# Fitting a minibinder to the isomerase PrhC

The patch of PrhC that this binder covers is built from two helical stretches and a neighboring loop, with greasy side chains lying among charged and polar ones. The target is an isomerase from Eurotiales fungi, and the binder is a helical protein of 70 residues. Nothing here has been made or tested in a lab: structures and binding effects alike are predictions.

Target sequence: MASNSTREKLIALAHKFCSIISSGDMEAVLALRTESCLTYQCCPSFSTRPLNNQETREYFEEWKHIGWNSKFWIIDEGTMVVDEAAKKIAFRAACSADTIGGPYENENLVILQATDDCALVDGIWEFFDAVRKQDLMNRLAAKQAAKGLDSWCANTHSGDDKGVPANNESKVAA

Starting binder: SEELREAFLKALAAGLDKLDERAEELKEAAEKAGVKISAVMLHDMVNSLKPEPDKEKAYEAFLNFIERFK

Co-folded model of the target and the binder:
């Protein structure tokens, strides 16, 4: 059979990693990872606590409450760095989503550690633009503060659903 | 609940070097209140609320946020 080189396998793995995340299919996301896979969060202005697969599942499910139409894809393939001996690949990936706090776009530098056969991911390091993520978190916090004031006002008067509707419609895969 | 409020206020007061630990405690308090939410999400949301000088307003925003995860 025509076998792909290690380099080609690593590049294909990186593309599959991104496309599966875009699908929102958590079973497919976790099936690409070894059972011992850890995701390292590398922006110290945010949590740097590593995530195991169960925690990753929880995190992806959480984002379904906040955003929809999530996409994640490799950009500028000429900047990929492949280490065939270590079975590692580093690449830039863009992400976008619609959220209850408005549109979100970011860029990540991702490093994947593959298994020896390059079939699975055994480690993930992610760096993202902290300013863009902080802007999103600030917009989410501000929206919830306004909702809290609306809820307070509703307690003192016969209220309607100002600032609360459509949460069901914002649940999409992250 | 008073336990959830106390855990939130401890996290809100914590410096960045302690916030992951406080977020784990906050996660436990939220679970007792019927909300399943990760410590990572809690860390980042609490950190975004630190600039709010009115602690009651911050707590109300926090409660409204975590309501989505019931």
């Amino acid at each position: 059979m025509a076998s792909n080189s290690t380099r080609e396998k690593l590049i294909a793995l990186a593309h599959k990693f991104c496309s599966i995340i875009s699908s929102g299919d958590m079973e497919a996301v976790l099936a690409l990872r070894t059972e011992s896979c850890l995701t390292y969060q590398c922006c110290p202005s945010f949590s740097t606590r590593p995530l195991n697969n169960q925690e990753t599942r929880e995190y992806f499910e959480e984002w379904k409450h906040i955003g929809w139409n999530s996409k994640f894809w490799i950009i500028d393939e000429g900047t990929m760095v492949v280490d065939e001996a270590a079975k590692k690949i580093a690449f830039r990936a863009a992400c976008s989503a619609d959220t209850i706090g408005g549109p979100y776009e970011n860029e990540n530098l991702v490093i994947l550690q593959a298994t020896d056969d390059c079939a699975l991911v055994d480690g993930i390091w992610e760096f993202f633009d902290a300013v863009r993520k902080q802007d999103l978190m600030n917009r989410l916090a501000a929206k919830q503060a306004a909702k809290g004031l609306d809820s307070w006002c509703a307690n003192t008067h016969s209220g309607d659903d100002k600032g609360v509707p459509a949460n069901n419609e914002s649940k999409v895969a992250a | 609940s008073e336990e959830l409020r106390e855990a939130f206020l401890k996290a809100l007061a914590a410096g960045l070097d302690k916030l992951d630990e406080r977020a784990e405690e906050l996660k436990e308090a939220a679970e007792k209140a019927g909300v399943k939410i990760s410590a990572v999400m809690l860390h980042d949301m609490v950190n975004s609320l630190k600039p709010e000088p009115d602690k009651e307003k911050a707590y109300e925003a926090f409660l409204n946020f975590i309501e989505r995860f019931k």

Each mutant is built from, and compared with, the best design so far, called the incumbent.

## Helices 3 and 4 against the target's surface

The first mutant changes D to E at position 44, in binder helix 3. The aspartate touches the target's F46, hydrogen-bonds to its S47 backbone and forms a salt bridge with its K133. The replacement is predicted to diminish binding. Glutamate keeps the salt bridge and reaches target Y59, but binder positions 20, 40 and 44 lose hold of target S47, suggesting that the extra length disturbs the fit.

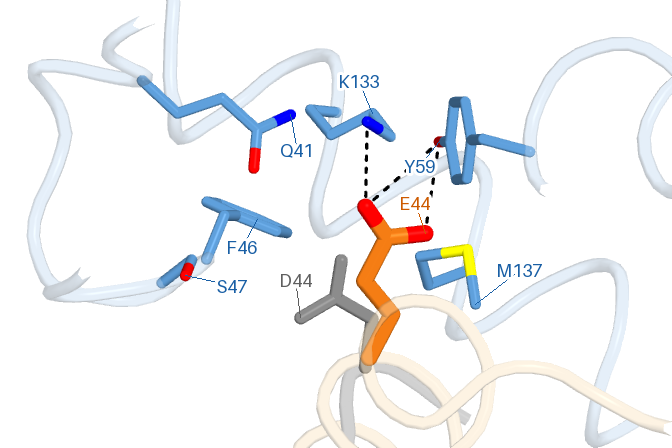
D to E at position 44 near target F46, S47, Y59 and K133, with the old side chain gray, the new orange and the target blue. Each close-up shows one of several predicted models, with close polar atoms joined by dashes; the text follows the consensus of the predictions, so the two can differ.

In helix 4, E to Q at position 67 comes with R to Y at position 68. The glutamate has no steady contact, while the arginine hydrogen-bonds through its backbone to target H65 and lies near target I100 and K147. This pair is predicted to boost binding and is carried forward. Tyrosine adds packing against target I66 and a hydrogen bond to K147. Relief of charge repulsion plausibly helps, though neither replacement is tested alone.

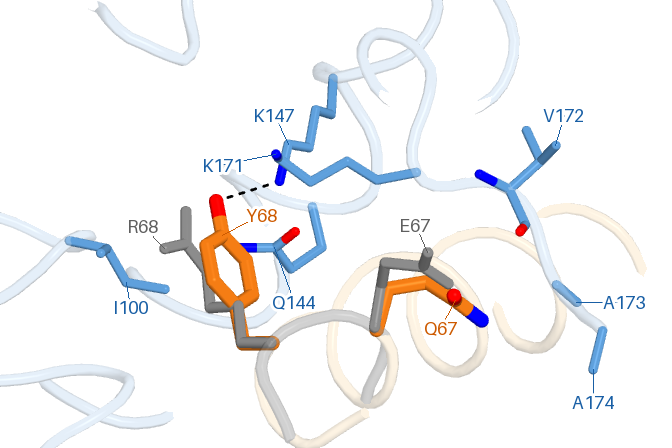
R to Y at position 68 and E to Q at position 67, near target I100, Q144 and K147.

Next, L to Q at position 49 replaces a leucine resting on target A141. It is predicted to diminish binding sharply, and the binder can no longer be placed reliably. A polar amide probably suits this small greasy spot poorly.

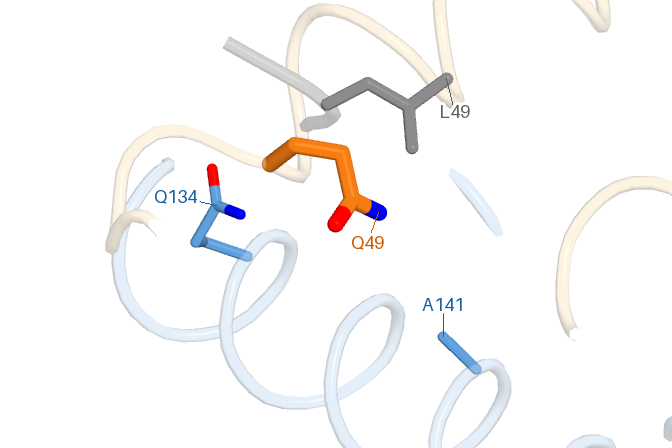
L to Q at position 49, near target Q134 and A141.

## Helices 2 and 4 on the flanks

D to R at position 20 and E to D at position 24 alter helix 2, where the aspartate hydrogen-bonds to target S47 and the glutamate pairs with target R49. Together they are predicted to diminish binding. The salt bridge survives, but the binder shifts and its new arginine lies against R49, where like charges probably repel.

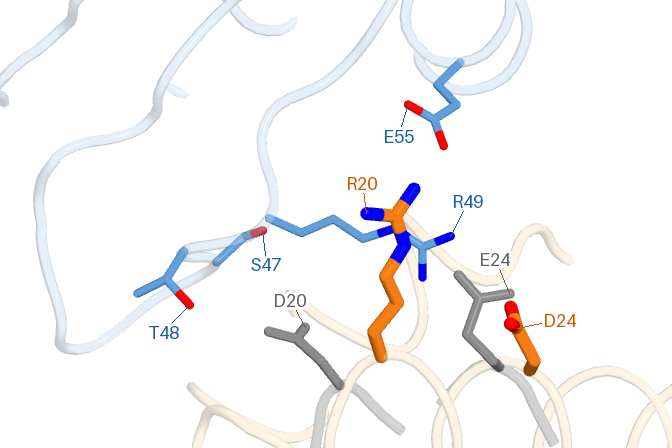
D to R at position 20 and E to D at position 24, near target S47 and R49.

Another mutant combines N to Y at position 64 with Y to Q at position 68. The asparagine contacts the target's Q144 backbone and K147; the outgoing tyrosine contacts its H65, I66, I100 and K147. The prediction is diminished binding. Binder Y64 leans on Q144 and K147, but binder Q68 keeps only the backbone bond to H65, and those losses may outweigh the new packing.

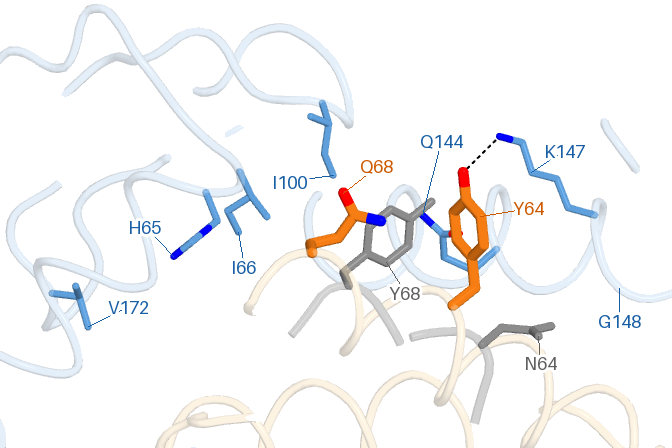
Y to Q at position 68 and N to Y at position 64, near target I66, I100, Q144 and K147.

N to K at position 64 replaces that same asparagine, alongside Q to H at position 67, which has no regular partner. This combination is predicted to diminish binding greatly and yields no trustworthy arrangement of the complex. Repulsion between the lysine and target K147 is one possible cause.

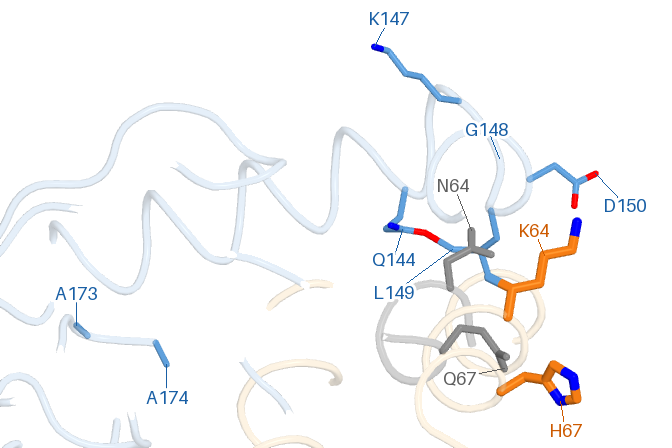
N to K at position 64 and Q to H at position 67, near target Q144 and K147.

## The middle of helix 3 and the aromatics of helix 4

H to L at position 43 removes a histidine that lies against target F46 and S47 and hydrogen-bonds to the latter's backbone. Leucine is predicted to boost binding, so it joins the incumbent. It settles on target T48, and the binder shifts, bringing its M41 and D44 onto target Y59. The new seating apparently more than repays the hydrogen bonds lost at S47.

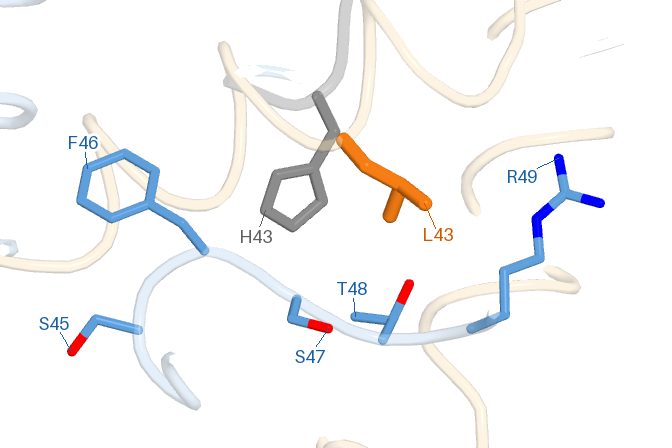
H to L at position 43, near target F46, S47 and T48.

D to M at position 44 is paired with Y to F at position 68. The aspartate now bonds with target Y59 and K133, while the tyrosine nestles against target I66, I100 and L140, hydrogen-bonding to the L140 backbone. The pair is predicted to diminish binding steeply. In a shifted complex, methionine touches target F46, Y59, W63 and M137, and phenylalanine touches target I100 and Q144. Both replacements sacrifice polar bonds, so either could be responsible.

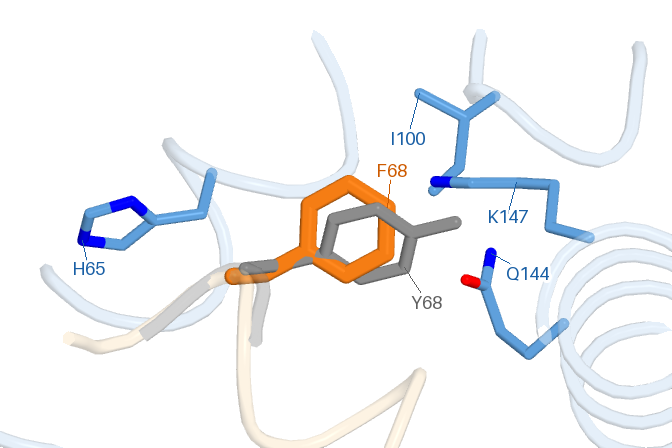
Y to F at position 68 near target H65, I100 and Q144, with the incumbent overlaid on the mutant's pose.

I to L at position 37 changes a loop residue grazing target E62, and F to I at position 65 removes a ring lying on target M137, L140 and A141. Greatly diminished binding is predicted, with no dependable placement of the binder. Isoleucine may be too small to cover that hydrophobic patch, although the loop replacement could also matter.

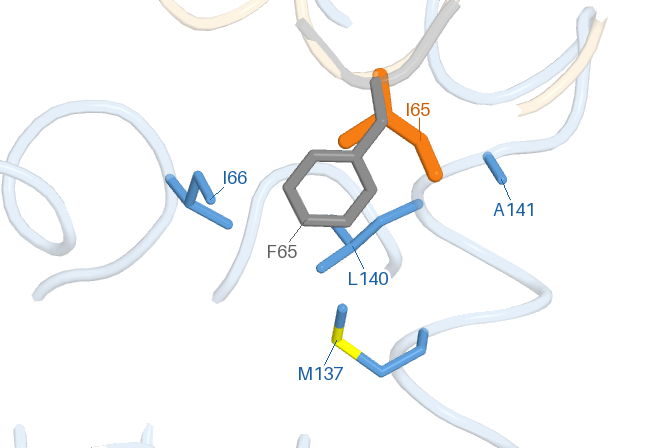
F to I at position 65 near target M137, L140 and A141, with the mutant overlaid on the incumbent's pose.

On its own, D to F at position 44 replaces the partner of target Y59 and K133. It is predicted to diminish binding. The ring contacts target Q41, F46, Y59 and K133, but this packing seems a poor substitute for the hydrogen bond and salt bridge.

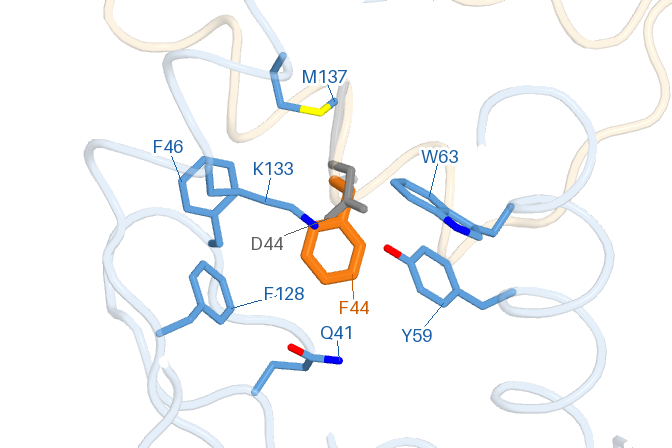
D to F at position 44, near target Q41, F46, Y59 and K133.

## Around the target's P44 loop and Q134

L to K at position 16 arrives with S to T at position 48. The leucine has no lasting contact; the serine touches target F46 and M137 and makes a backbone hydrogen bond to target Q134. Predicted to boost binding, this mutant becomes the incumbent. Lysine only brushes target P44, while threonine retains Q134 and M137. Binder M45 gains target M137 and A141, and binder Y68 gains target A146. Threonine's extra methyl may tighten the fit, but its effect is not isolated.

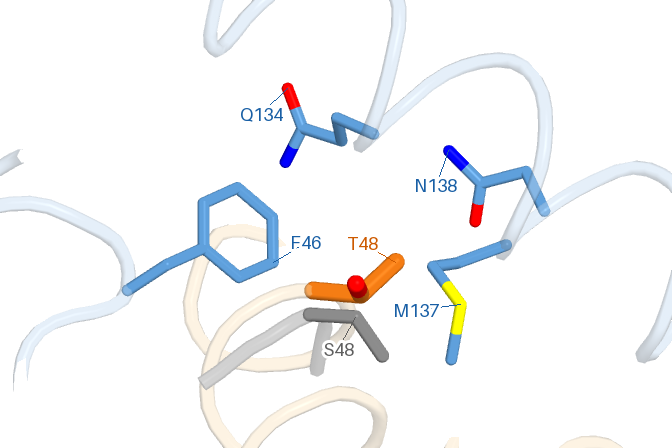
S to T at position 48, near target F46, Q134 and M137.

K to R at position 16 then swaps the lysine that skims target P44. Predicted binding is essentially unchanged, and lysine stays. Arginine finds no stable partner, consistent with a peripheral position.

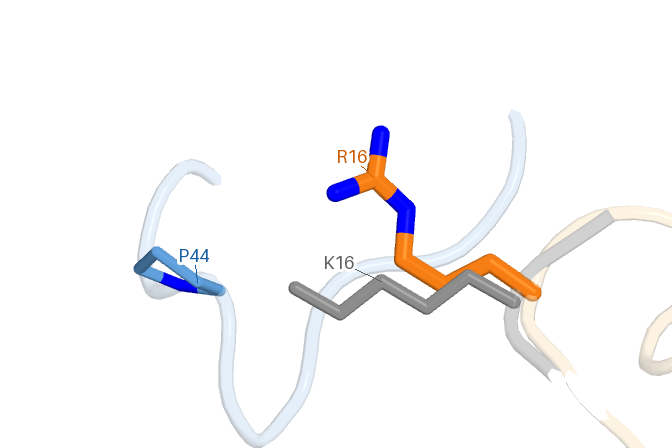
K to R at position 16, near target P44.

N to D at position 47 charges a residue touching target S45 and F46, while T to S at position 48 restores serine beside target Q134 and M137. The combination is predicted to diminish binding severely. Both positions keep their contacts, aspartate adds a bond to the target's S47 backbone, and the salt bridge to target R49 passes from binder E24 to D20. These contacts do not explain so large a drop.

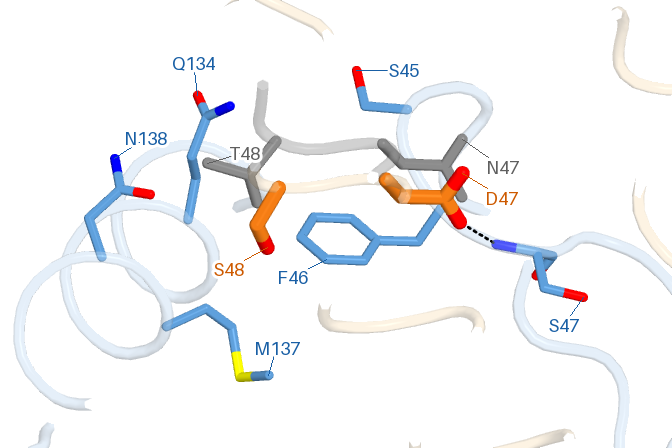
N to D at position 47 and T to S at position 48, near target S45, F46, Q134 and M137.

P to G at position 51 replaces a loop proline that scarcely reaches target Q134. Binding is predicted to hold about level, so proline remains. Glycine makes no persistent contact, and there was probably little to lose.

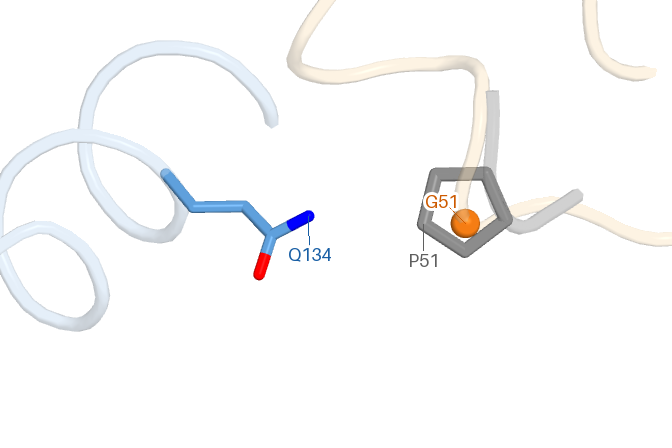
P to G at position 51, near target Q134.

## Along the target helix from K133 to A141

F to Y at position 65 adds a hydroxyl to the ring on target M137, L140 and A141, while K to I at position 70 changes a residue without steady contacts. This mutant is predicted to diminish binding. Tyrosine loses A141, and isoleucine finds no partner. The hydroxyl may be unwelcome on this greasy patch, though the two effects cannot be separated.

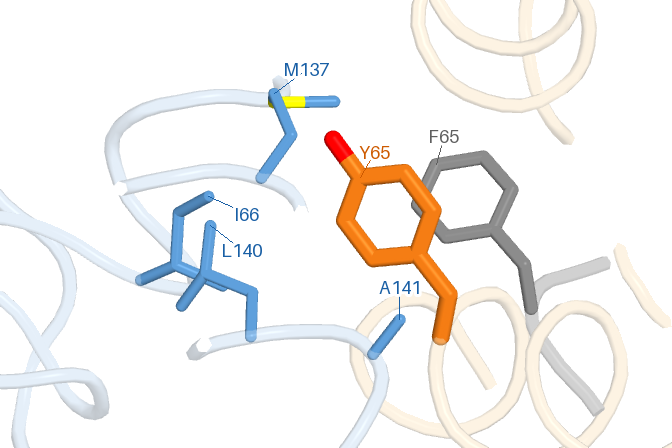
F to Y at position 65, near target M137, L140 and A141.

M to Y at position 45 replaces a methionine lying across target M137 and A141. The change is predicted to diminish binding strongly. Tyrosine touches the same residues, but the binder moves: its T48 loses target Q134, and its N64 bond and F65 packing with A141 disappear. The rigid ring probably cannot fit where flexible methionine does.

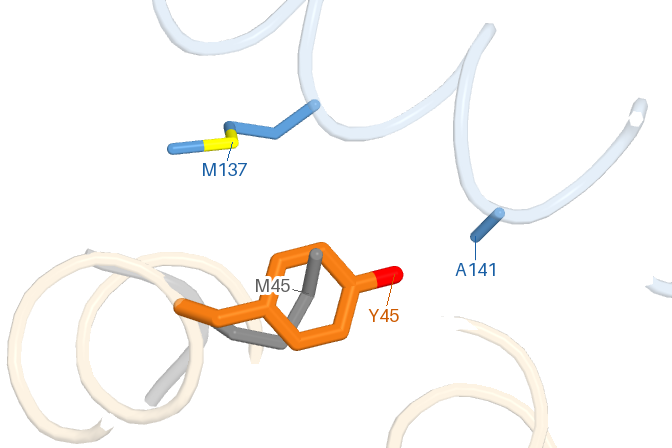
M to Y at position 45, near target M137 and A141.

E to V at position 24 and D to N at position 44 remove the acids paired with target R49 and K133, respectively. The predicted result is diminished binding. Valine makes no steady contact, and asparagine keeps only the hydrogen bond to target Y59. The missing salt bridges are the likely cost.

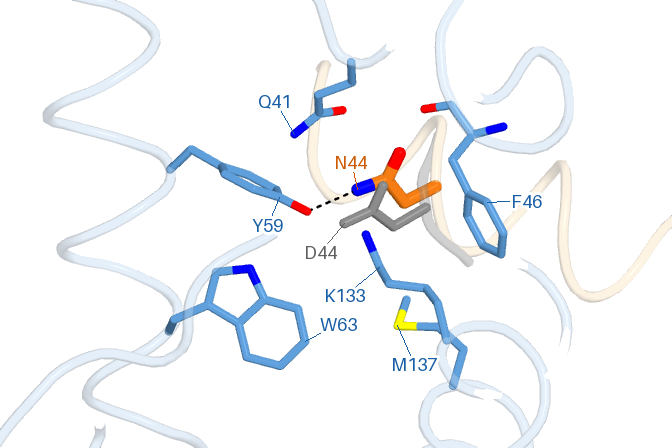
D to N at position 44, near target Y59, K133 and M137.

A to S at position 61 alters a residue in glancing contact with target A141. It is predicted to leave binding much the same, and alanine is kept. Serine's contact is just as faint, so its hydroxyl seems to add nothing.

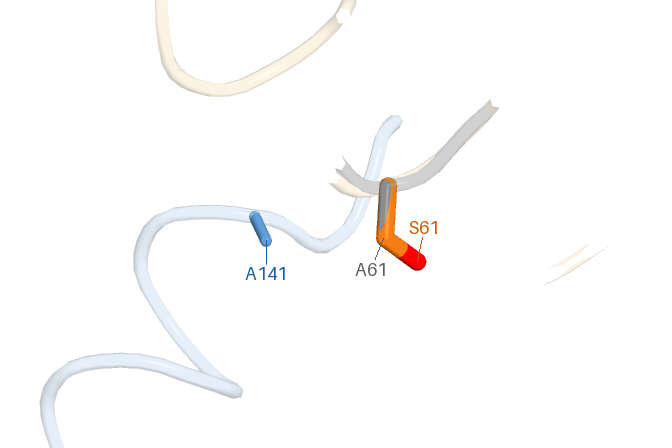
A to S at position 61, near target A141.

## The whole interface

The overall best design carries K16, L43, T48, Q67 and Y68. Together these replacements are predicted to boost binding greatly over the start, and the interface is modelled with confidence.

Final binder: SEELREAFLKALAAGKDKLDERAEELKEAAEKAGVKISAVMLLDMVNTLKPEPDKEKAYEAFLNFIQYFK

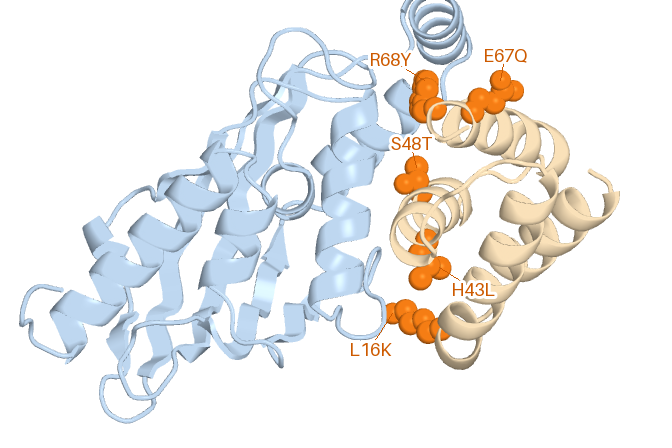
The final complex, with the target pale blue, the binder pale orange and side chains that differ from the start as orange spheres.

The predictions favor a short acid at binder position 44, serving target Y59 and K133. Around it they favor hydrophobic packing: binder V40 and M41 on target Y59, L43 on target T48, and flexible M45 and aromatic F65 on target M137 and A141. Paired replacements also point, less certainly, to threonine at 48, asparagines at 47 and 64, and a tyrosine at 68 that both packs and hydrogen-bonds. At the edges, binder D20 and E24 complement target R49, and binder S38 hydrogen-bonds to target E62.

The same predictions argue against lengthening or neutralizing the acid at 44, putting a bulky ring at 45 or a polar amide at 49, and, more tentatively, placing positive charge beside the target's R49 or K147.